# Designing a minibinder against the bacterial UPF0102 protein JGU72_01285

The surface this binder covers is a largely hydrophobic stretch of helix on the bacterial UPF0102 protein JGU72_01285, together with the loop and strand that follow it. The binder is a 68-residue minibinder that lays its second and third helices across this patch.

Target sequence: MGNKLALGAYGEGLAAEFLTAAGMTITHRNWRCRYGELDIVGQIGDEIVFVEVKTRTGRGFGIPAEAVTLDKQGRIRRLALLWLAERAGTYAPIRFDVVSVLIEFGREPVIEHLPGVF

Starting binder sequence: NKMSKLERAIEQVKAILGNMPSDDDILILLLLFERQGAKYLFNVLRNFGVSKEKAEKVIEIFKELEAQ

Here is the predicted structure of the unmutated complex.
């Protein structure tokens, strides 16, 4: 339990560094409200981007980078609506991305950015 | 009364958007309408894939609730 929390925080840090290097201006990390938490919120060009970070230690079945359940998508959209309601500014298009971070002992992390996945 | 009007508005919005949005989701959409205005909410709904007609109906429901 504690080991997974530390690993998740490490993976989110790697994702944030990756996204910044790719041109994102990060406005929030771990934005929290009573309904949950948004991992990374930022802007690329004219788009506001909400990023879900998935940190893994094994490759597993399927294509884990795209696998955000419909329930999780709904929760992320709800949180995005709250984030949008609580700030000043004009409308900007919004986008939901996934960043997959694979961390294996003795290997360099593998980071995959999947833009606009839902 | 006011609570009854809000409950009916929630039911109307659920009929338009389907049962996937919870009551809390609809209240958050109303909050967005109140904080950012009708045009902002319209654009957000369109971005989420809501048709123009459905987005307009949701906004009309919220405008009627506001005008009470």
């Amino acid at each position: 339990m504690g080991n997974k929390l530390a690993l998740g925080a490490y993976g989110e840090g790697l994702a944030a560094e990756f996204l910044t290097a790719a041109g994102m201006t990060i406005t929030h990390r771990n934005w929290r409200c009573r309904y949950g938490e948004l991992d990374i919120v930022g802007q690329i060009g004219d788009e506001i981007v909400f990023v879900e970070v998935k940190t893994r230690t094994g490759r597993g079945f399927g294509i884990p980078a795209e696998a955000v359940t419909l329930d999780k998508q709904g929760r992320i959209r709800r949180l995005a609506l709250l984030w949008l309601a609580e700030r000043a500014g004009t409308y900007a298009p919004i986008r939901f991305d996934v960043v997959s971070v694979l961390i294996e002992f003795g290997r360099e992390p593998v980071i995959e950015h999947l833009p606009g996945v839902f | 009364n006011k609570m009854s009007k809000l409950e009916r508005a929630i039911e109307q919005v659920k009929a338009i958007l389907g049962n996937m949005p919870s009551d809390d989701d609809i209240l958050i959409l109303l909050l967005l309408f109140e904080r950012q205005g009708a045009k902002y909410l319209f654009n957000v709904l369109r971005n989420f894939g809501v048709s123009k007609e459905k987005a307009e109906k949701v906004i009309e429901i919220f405008k009627e609730l506001e005008a009470q």

Every structure and every verdict on binding here comes from computation, and none from measurement.

At the start, binder S22 and D25 make polar contacts with target R78, while I28, L29, L31 and L32 of binder helix 2 cover the target helix around L81 and A85. Binder Q36 reaches the target loop, and helix 3 rests on target Y91 and the nearby strand. Each round makes one or two swaps in the reference, meaning the best design so far, and compares the variant with it.

## Helix 4 and the contacts around the target loop

Round 1 swaps E to D at position 56. Set against the reference, the variant is predicted to be an equivalent binder. This position, in binder helix 4, makes no lasting contact with the target with either residue. The swap shortens the side chain and keeps its charge, so the interface probably sees little difference. The starting design remains the reference.

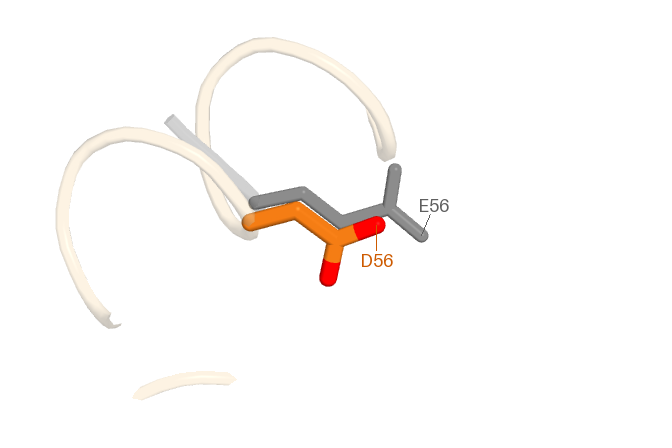
E to D at position 56, with the old side chain in gray and the new one in orange; target residues, blue in these close-ups, are too distant to be drawn here. Each close-up shows one of several predicted models, with close polar atoms joined by dashes; only those that persist from model to model count as bonds in the text.

Round 2 combines L to Y at position 31 with Q to N at position 36. Predicted engagement of the target falls sharply. In the reference, binder L31 rests on target A85, and binder Q36 hydrogen-bonds to the backbone of target L84 and R87. The variant has no reliable pose from which to read new contacts. Tyrosine may be too bulky, or asparagine too short to reach the backbone, but the two effects cannot be separated. Neither swap is kept.

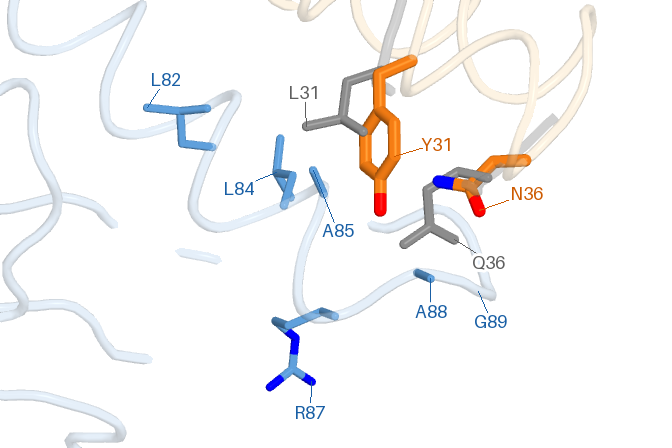
L to Y at position 31 and Q to N at position 36, shown with target L82, L84, A85 and R87.

Round 3 makes two swaps in helix 3, Y to F at position 40 and N to Q at position 47. Predicted binding is far down on the reference. Binder Y40 lies against target T90 and Y91, while N47 only grazes target Y91 and I94. One swap removes a hydroxyl and the other adds a methylene, yet the variant cannot be placed with confidence. The contacts do not reveal which matters, and both are dropped.

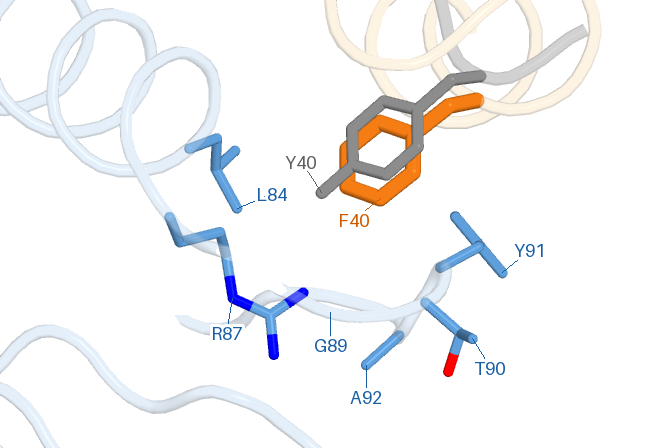
Y to F at position 40, shown with target residues including G89, T90 and Y91.

Round 4 swaps L to V at position 31, and the result is predicted to be a much weaker binder. The leucine's contact with target A85 gives way to an uncertain pose. Valine is also hydrophobic, but it is shorter and branches next to the backbone, which suits a helix less well. Leucine's particular shape may therefore matter, and L31 stays.

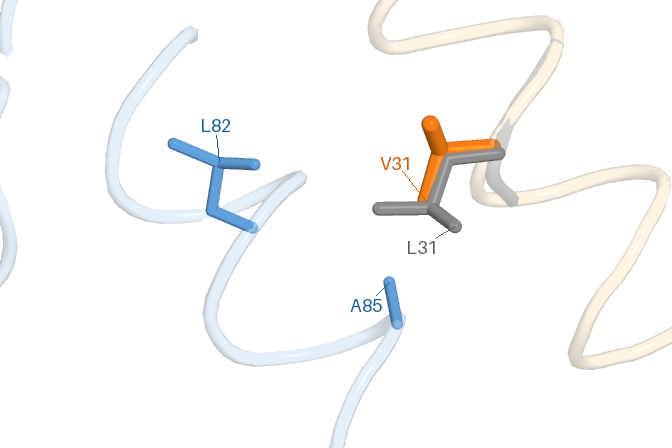
L to V at position 31, shown with target L82 and A85.

## Opposite target R78 and L81

Round 5 swaps D to N at position 25. Compared with the reference, this variant is a far weaker binder in the prediction. Binder D25 forms a salt bridge with target R78, whereas N25 makes only a hydrogen bond to it. The two side chains are nearly the same shape, so the likely cause is the lost negative charge, which complements the arginine. D25 is retained.

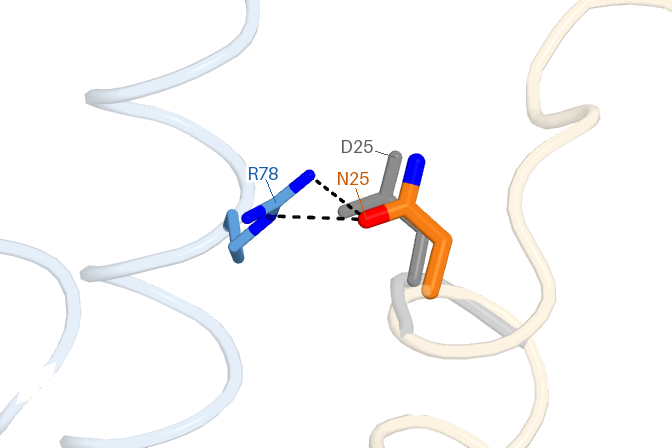
D to N at position 25, shown with target R78.

Round 6 swaps L to Y at position 29. Modelled engagement of the target wanes. Both residues sit against target L81, so the contacts alone do not explain the decline. A broad ring with a polar tip may fit the target's leucine less well than an aliphatic chain does. The reference is unchanged.

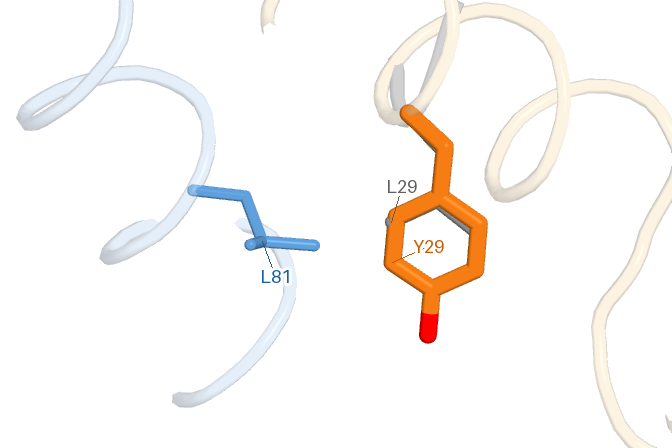
L to Y at position 29, shown with target L81.

Round 7 pairs D to F at position 25 with R to L at position 35. Computed binding drops steeply. In the reference, binder D25 holds the salt bridge and binder R35 just brushes target A85 and E86; the variant has no dependable pose. Phenylalanine cannot pair with the charge of target R78, which fits round 5, though the swap at position 35 may also contribute. Both are discarded.

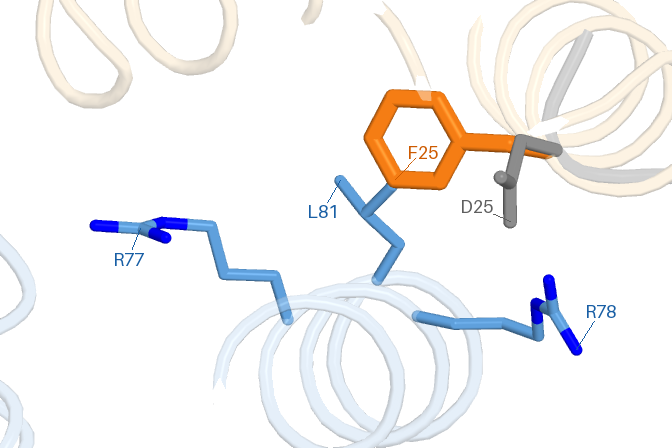
D to F at position 25, with the variant laid onto the earlier design's pose beside target R77, R78 and L81.

## The approach to helix 2 and the face of helix 3

Round 8 brings in M to R at position 20 and L to K at position 27, and the design ends up a stronger predicted binder. Neither position, one in a binder loop and one in helix 2, touches the target steadily before or after. The new contact appears elsewhere, as binder R35 settles against target A85. Replacing two hydrophobic residues with charged ones may subtly shift the binder, but the contacts leave the cause open, and neither swap can claim the gain alone. Both go into the new reference.

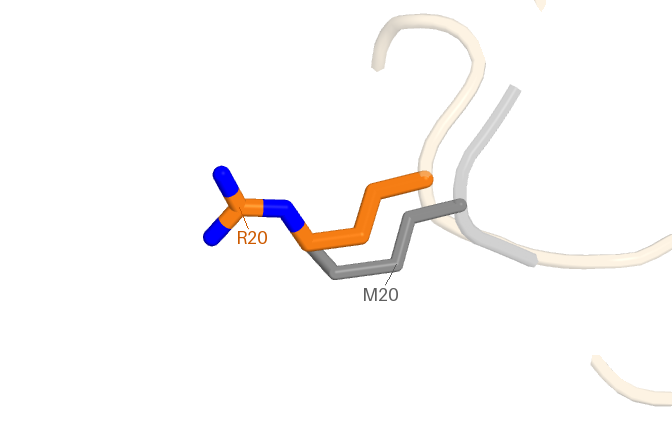
M to R at position 20, with no target residue near enough to be drawn.

Round 9 combines D to W at position 25 with N to V at position 47. Against the new reference, the variant is expected to bind much more weakly. Binder D25 pairs with target R78, and in this reference binder N47 both leans on target I94 and hydrogen-bonds to its backbone. Tryptophan has no charge for the first job, and valine's side chain cannot form the hydrogen bond in the second. With no trustworthy pose, the loss cannot be divided between them. Neither is carried forward.

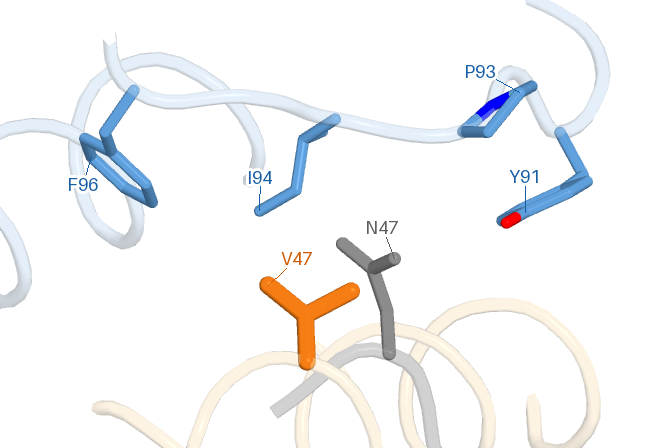
N to V at position 47, shown with target Y91, P93, I94 and F96.

Round 10 swaps V to R at position 44. Predicted engagement weakens greatly. Binder V44 sits against the ring of target Y91, and with arginine the complex has no well-defined arrangement. A long, charged side chain is probably hard to accommodate where a compact hydrophobic one fits. V44 stays.

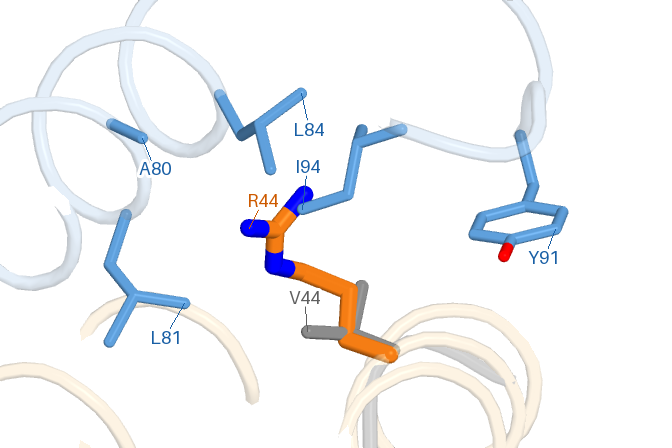
V to R at position 44, with the variant laid onto the earlier design's pose among target residues including L81, L84, Y91 and I94.

## Helix 2 along the target helix and loop

Round 11 swaps L to H at position 29. Predicted binding is far below that of the reference. Histidine still contacts target L81, and binder Q36 even adds a hydrogen bond to the backbone of target A85. An extra contact is thus no guarantee of a better design. As with tyrosine, a ring bearing polar atoms seems a poor partner for this hydrophobic spot. The swap is dropped.

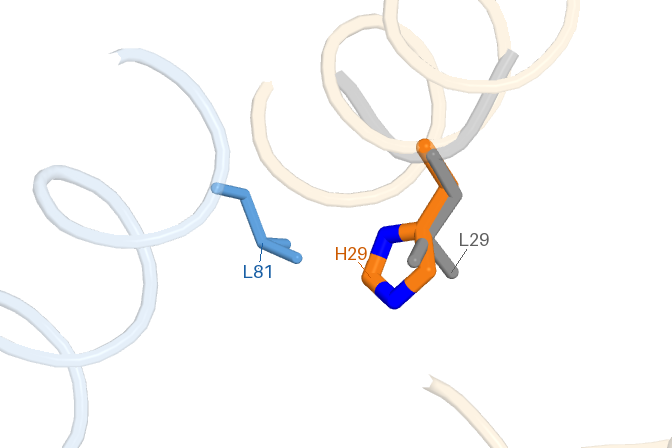
L to H at position 29, shown with target L81.

Round 12 swaps L to M at position 29, and the variant is modelled to bind much like the reference. Methionine only skims target L81, where leucine packs against it. Taken together, the swaps here suggest that a nonpolar chain without a ring matters more than close contact. The reference keeps L29.

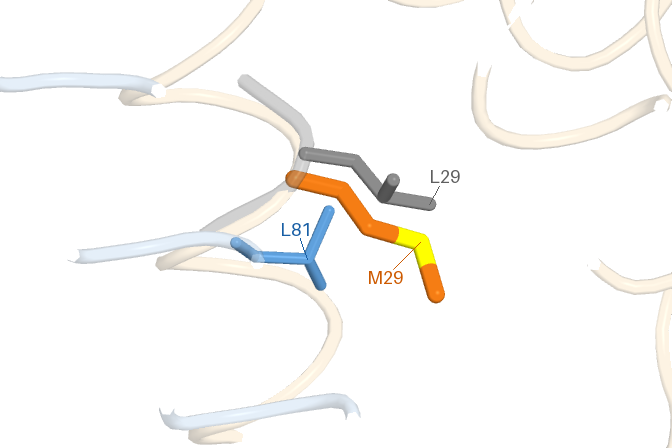
L to M at position 29, shown with target L81.

Round 13 swaps Q to R at position 36. Set against the reference, the variant is a stronger predicted binder. Arginine keeps the hydrogen bonds to the backbone of target L84 and R87, extends them to A88 and G89, and lies against R87 and A88. Its long chain and spread of hydrogen-bond donors plausibly suit the carbonyl oxygens exposed where a helix ends in a loop. Binder Y40 loses its contact with target T90, but the net change is favorable, and R36 joins the reference.

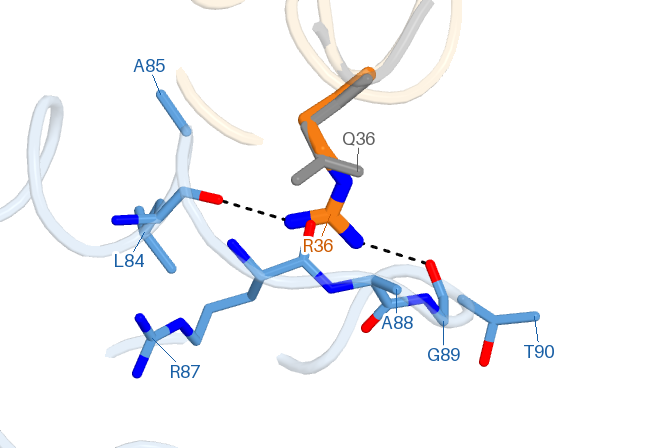
Q to R at position 36, shown with target L84, A85, R87, A88, G89 and T90.

Round 14 swaps I to A at position 28. Computed engagement of the target intensifies. In the reference, binder I28 touches target Y35, R78, L81 and L82, whereas alanine touches only the leucines. Meanwhile binder R20 comes to rest on target L70, and binder D24 on target R78. The smaller side chain may let this end of the binder settle more snugly, and alanine also favors a helix. A28 is carried into the reference.

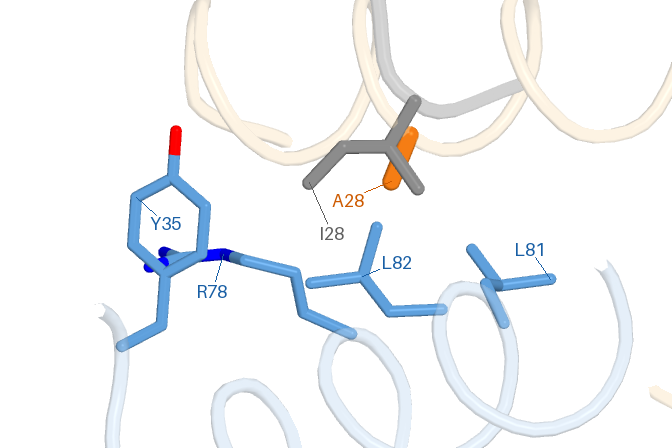
I to A at position 28, shown with target Y35, R78, L81 and L82.

## Across the interface, from target L70 to the loop

Round 15 swaps D to S at position 24. Predicted binding is essentially flat. Binder D24 lies against target Y35 and R78, and serine keeps only the R78 contact. Unlike its neighbor D25, this aspartate forms no salt bridge, which may be why its charge is dispensable. The reference keeps D24.

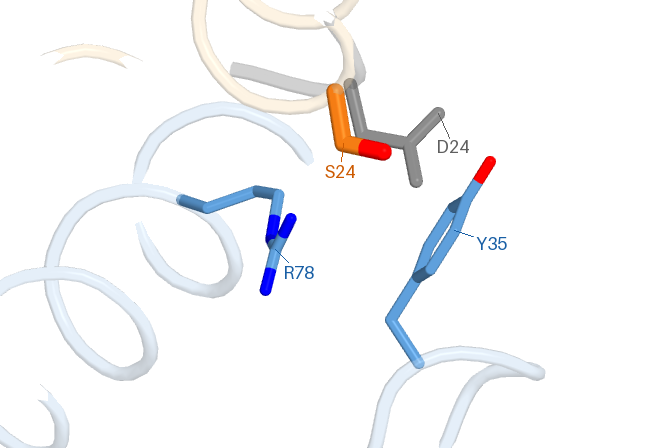
D to S at position 24, shown with target Y35 and R78.

Round 16 swaps A to G at position 28, leaving a much weaker binder in the prediction. Alanine's methyl group nestles against target L81 and L82; with glycine, the pose is unresolved. Glycine offers no side chain to pack and tends to loosen a helix. Alongside round 14, this suggests that the position needs a small side chain, but does need one. A28 remains.

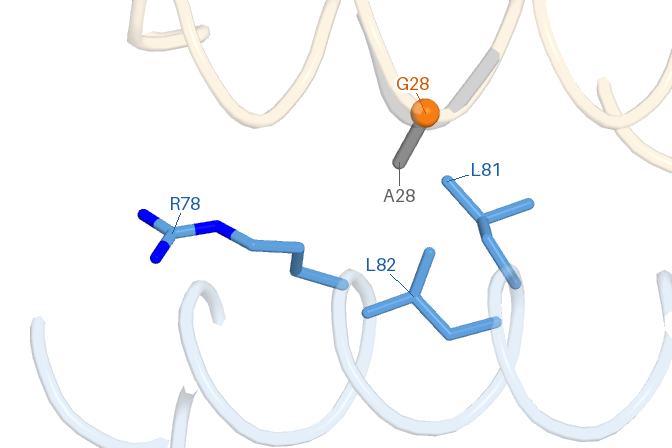
A to G at position 28, with the variant laid onto the earlier design's pose beside target R78, L81 and L82.

Round 17 swaps R to K at position 20. The variant is predicted to be about as good a binder as the reference. Binder R20 rests on target L70, while lysine keeps the positive charge but finds no stable contact. The L70 contact therefore appears to add little. R20 stays in place.

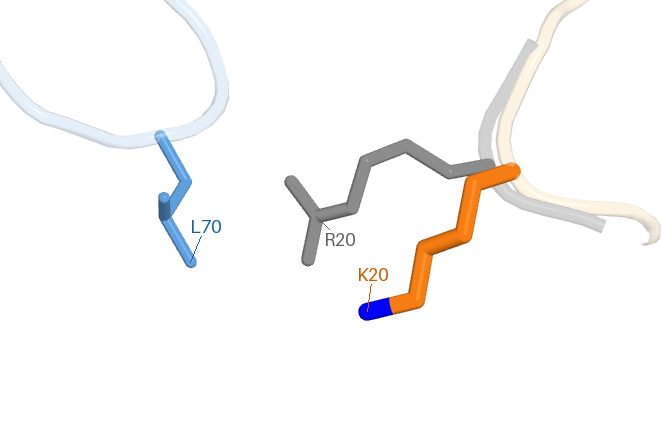
R to K at position 20, shown with target L70.

Round 18 swaps R to F at position 36. Modelled engagement falls away sharply. Binder R36 hydrogen-bonds to the backbone of target L84, R87, A88 and G89, and the phenylalanine variant cannot be positioned reliably. Its ring has no donors for those bonds, which suggests that bulk is no substitute for polar contact here. The swap is rejected.

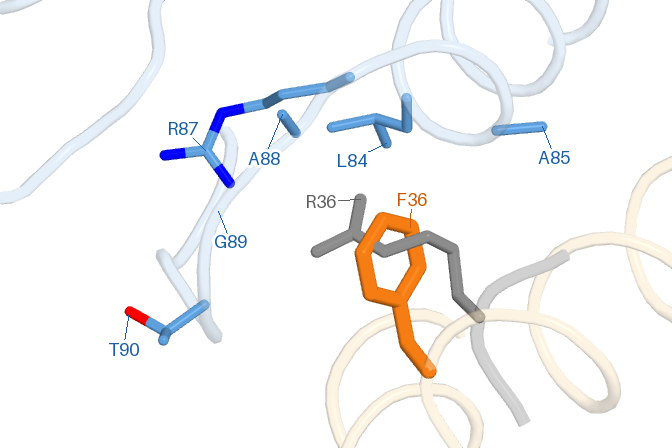
R to F at position 36, shown with target L84, A85, R87, A88, G89 and T90.

## The whole interface

The best design is the reference from round 14. It carries M to R at position 20, L to K at position 27, I to A at position 28 and Q to R at position 36. Its interface is modelled with confidence, and it is predicted to bind far better than the starting design.

Final binder sequence: NKMSKLERAIEQVKAILGNRPSDDDIKALLLLFERRGAKYLFNVLRNFGVSKEKAEKVIEIFKELEAQ

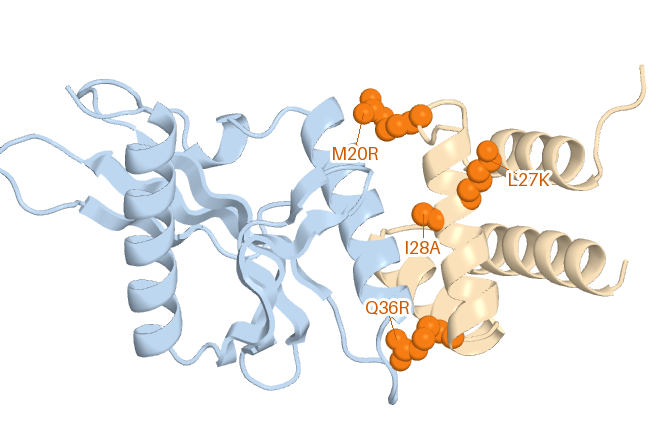
The whole final complex, with the target in pale blue, the binder in pale orange and the side chains that differ from the start as orange spheres.

The predictions favor a hydrophobic center with a polar anchor at each end. One anchor is a negative charge at binder position 25, facing target R78. The other is a long hydrogen-bond donor at binder position 36, with arginine the best of those tried, facing the backbone from target L84 to G89.

Between them, the target helix is best met by alanine at binder position 28, leucine or methionine at 29 and leucine at 31. On helix 3, the predictions favor compact V44 against target Y91. Binder Y40 and N47 are sensible to keep, although they were changed only in paired swaps, and the hydrophobic contacts of binder L32 and F48 are untested. The charged pair at positions 20 and 27 helps for unclear reasons, while positions 20, 24 and 56 each tolerate a modest swap.

On the binder, the predictions argue against a neutral residue at 25, glycine at 28, polar rings at 29, valine at 31, phenylalanine at 36 and arginine at 44.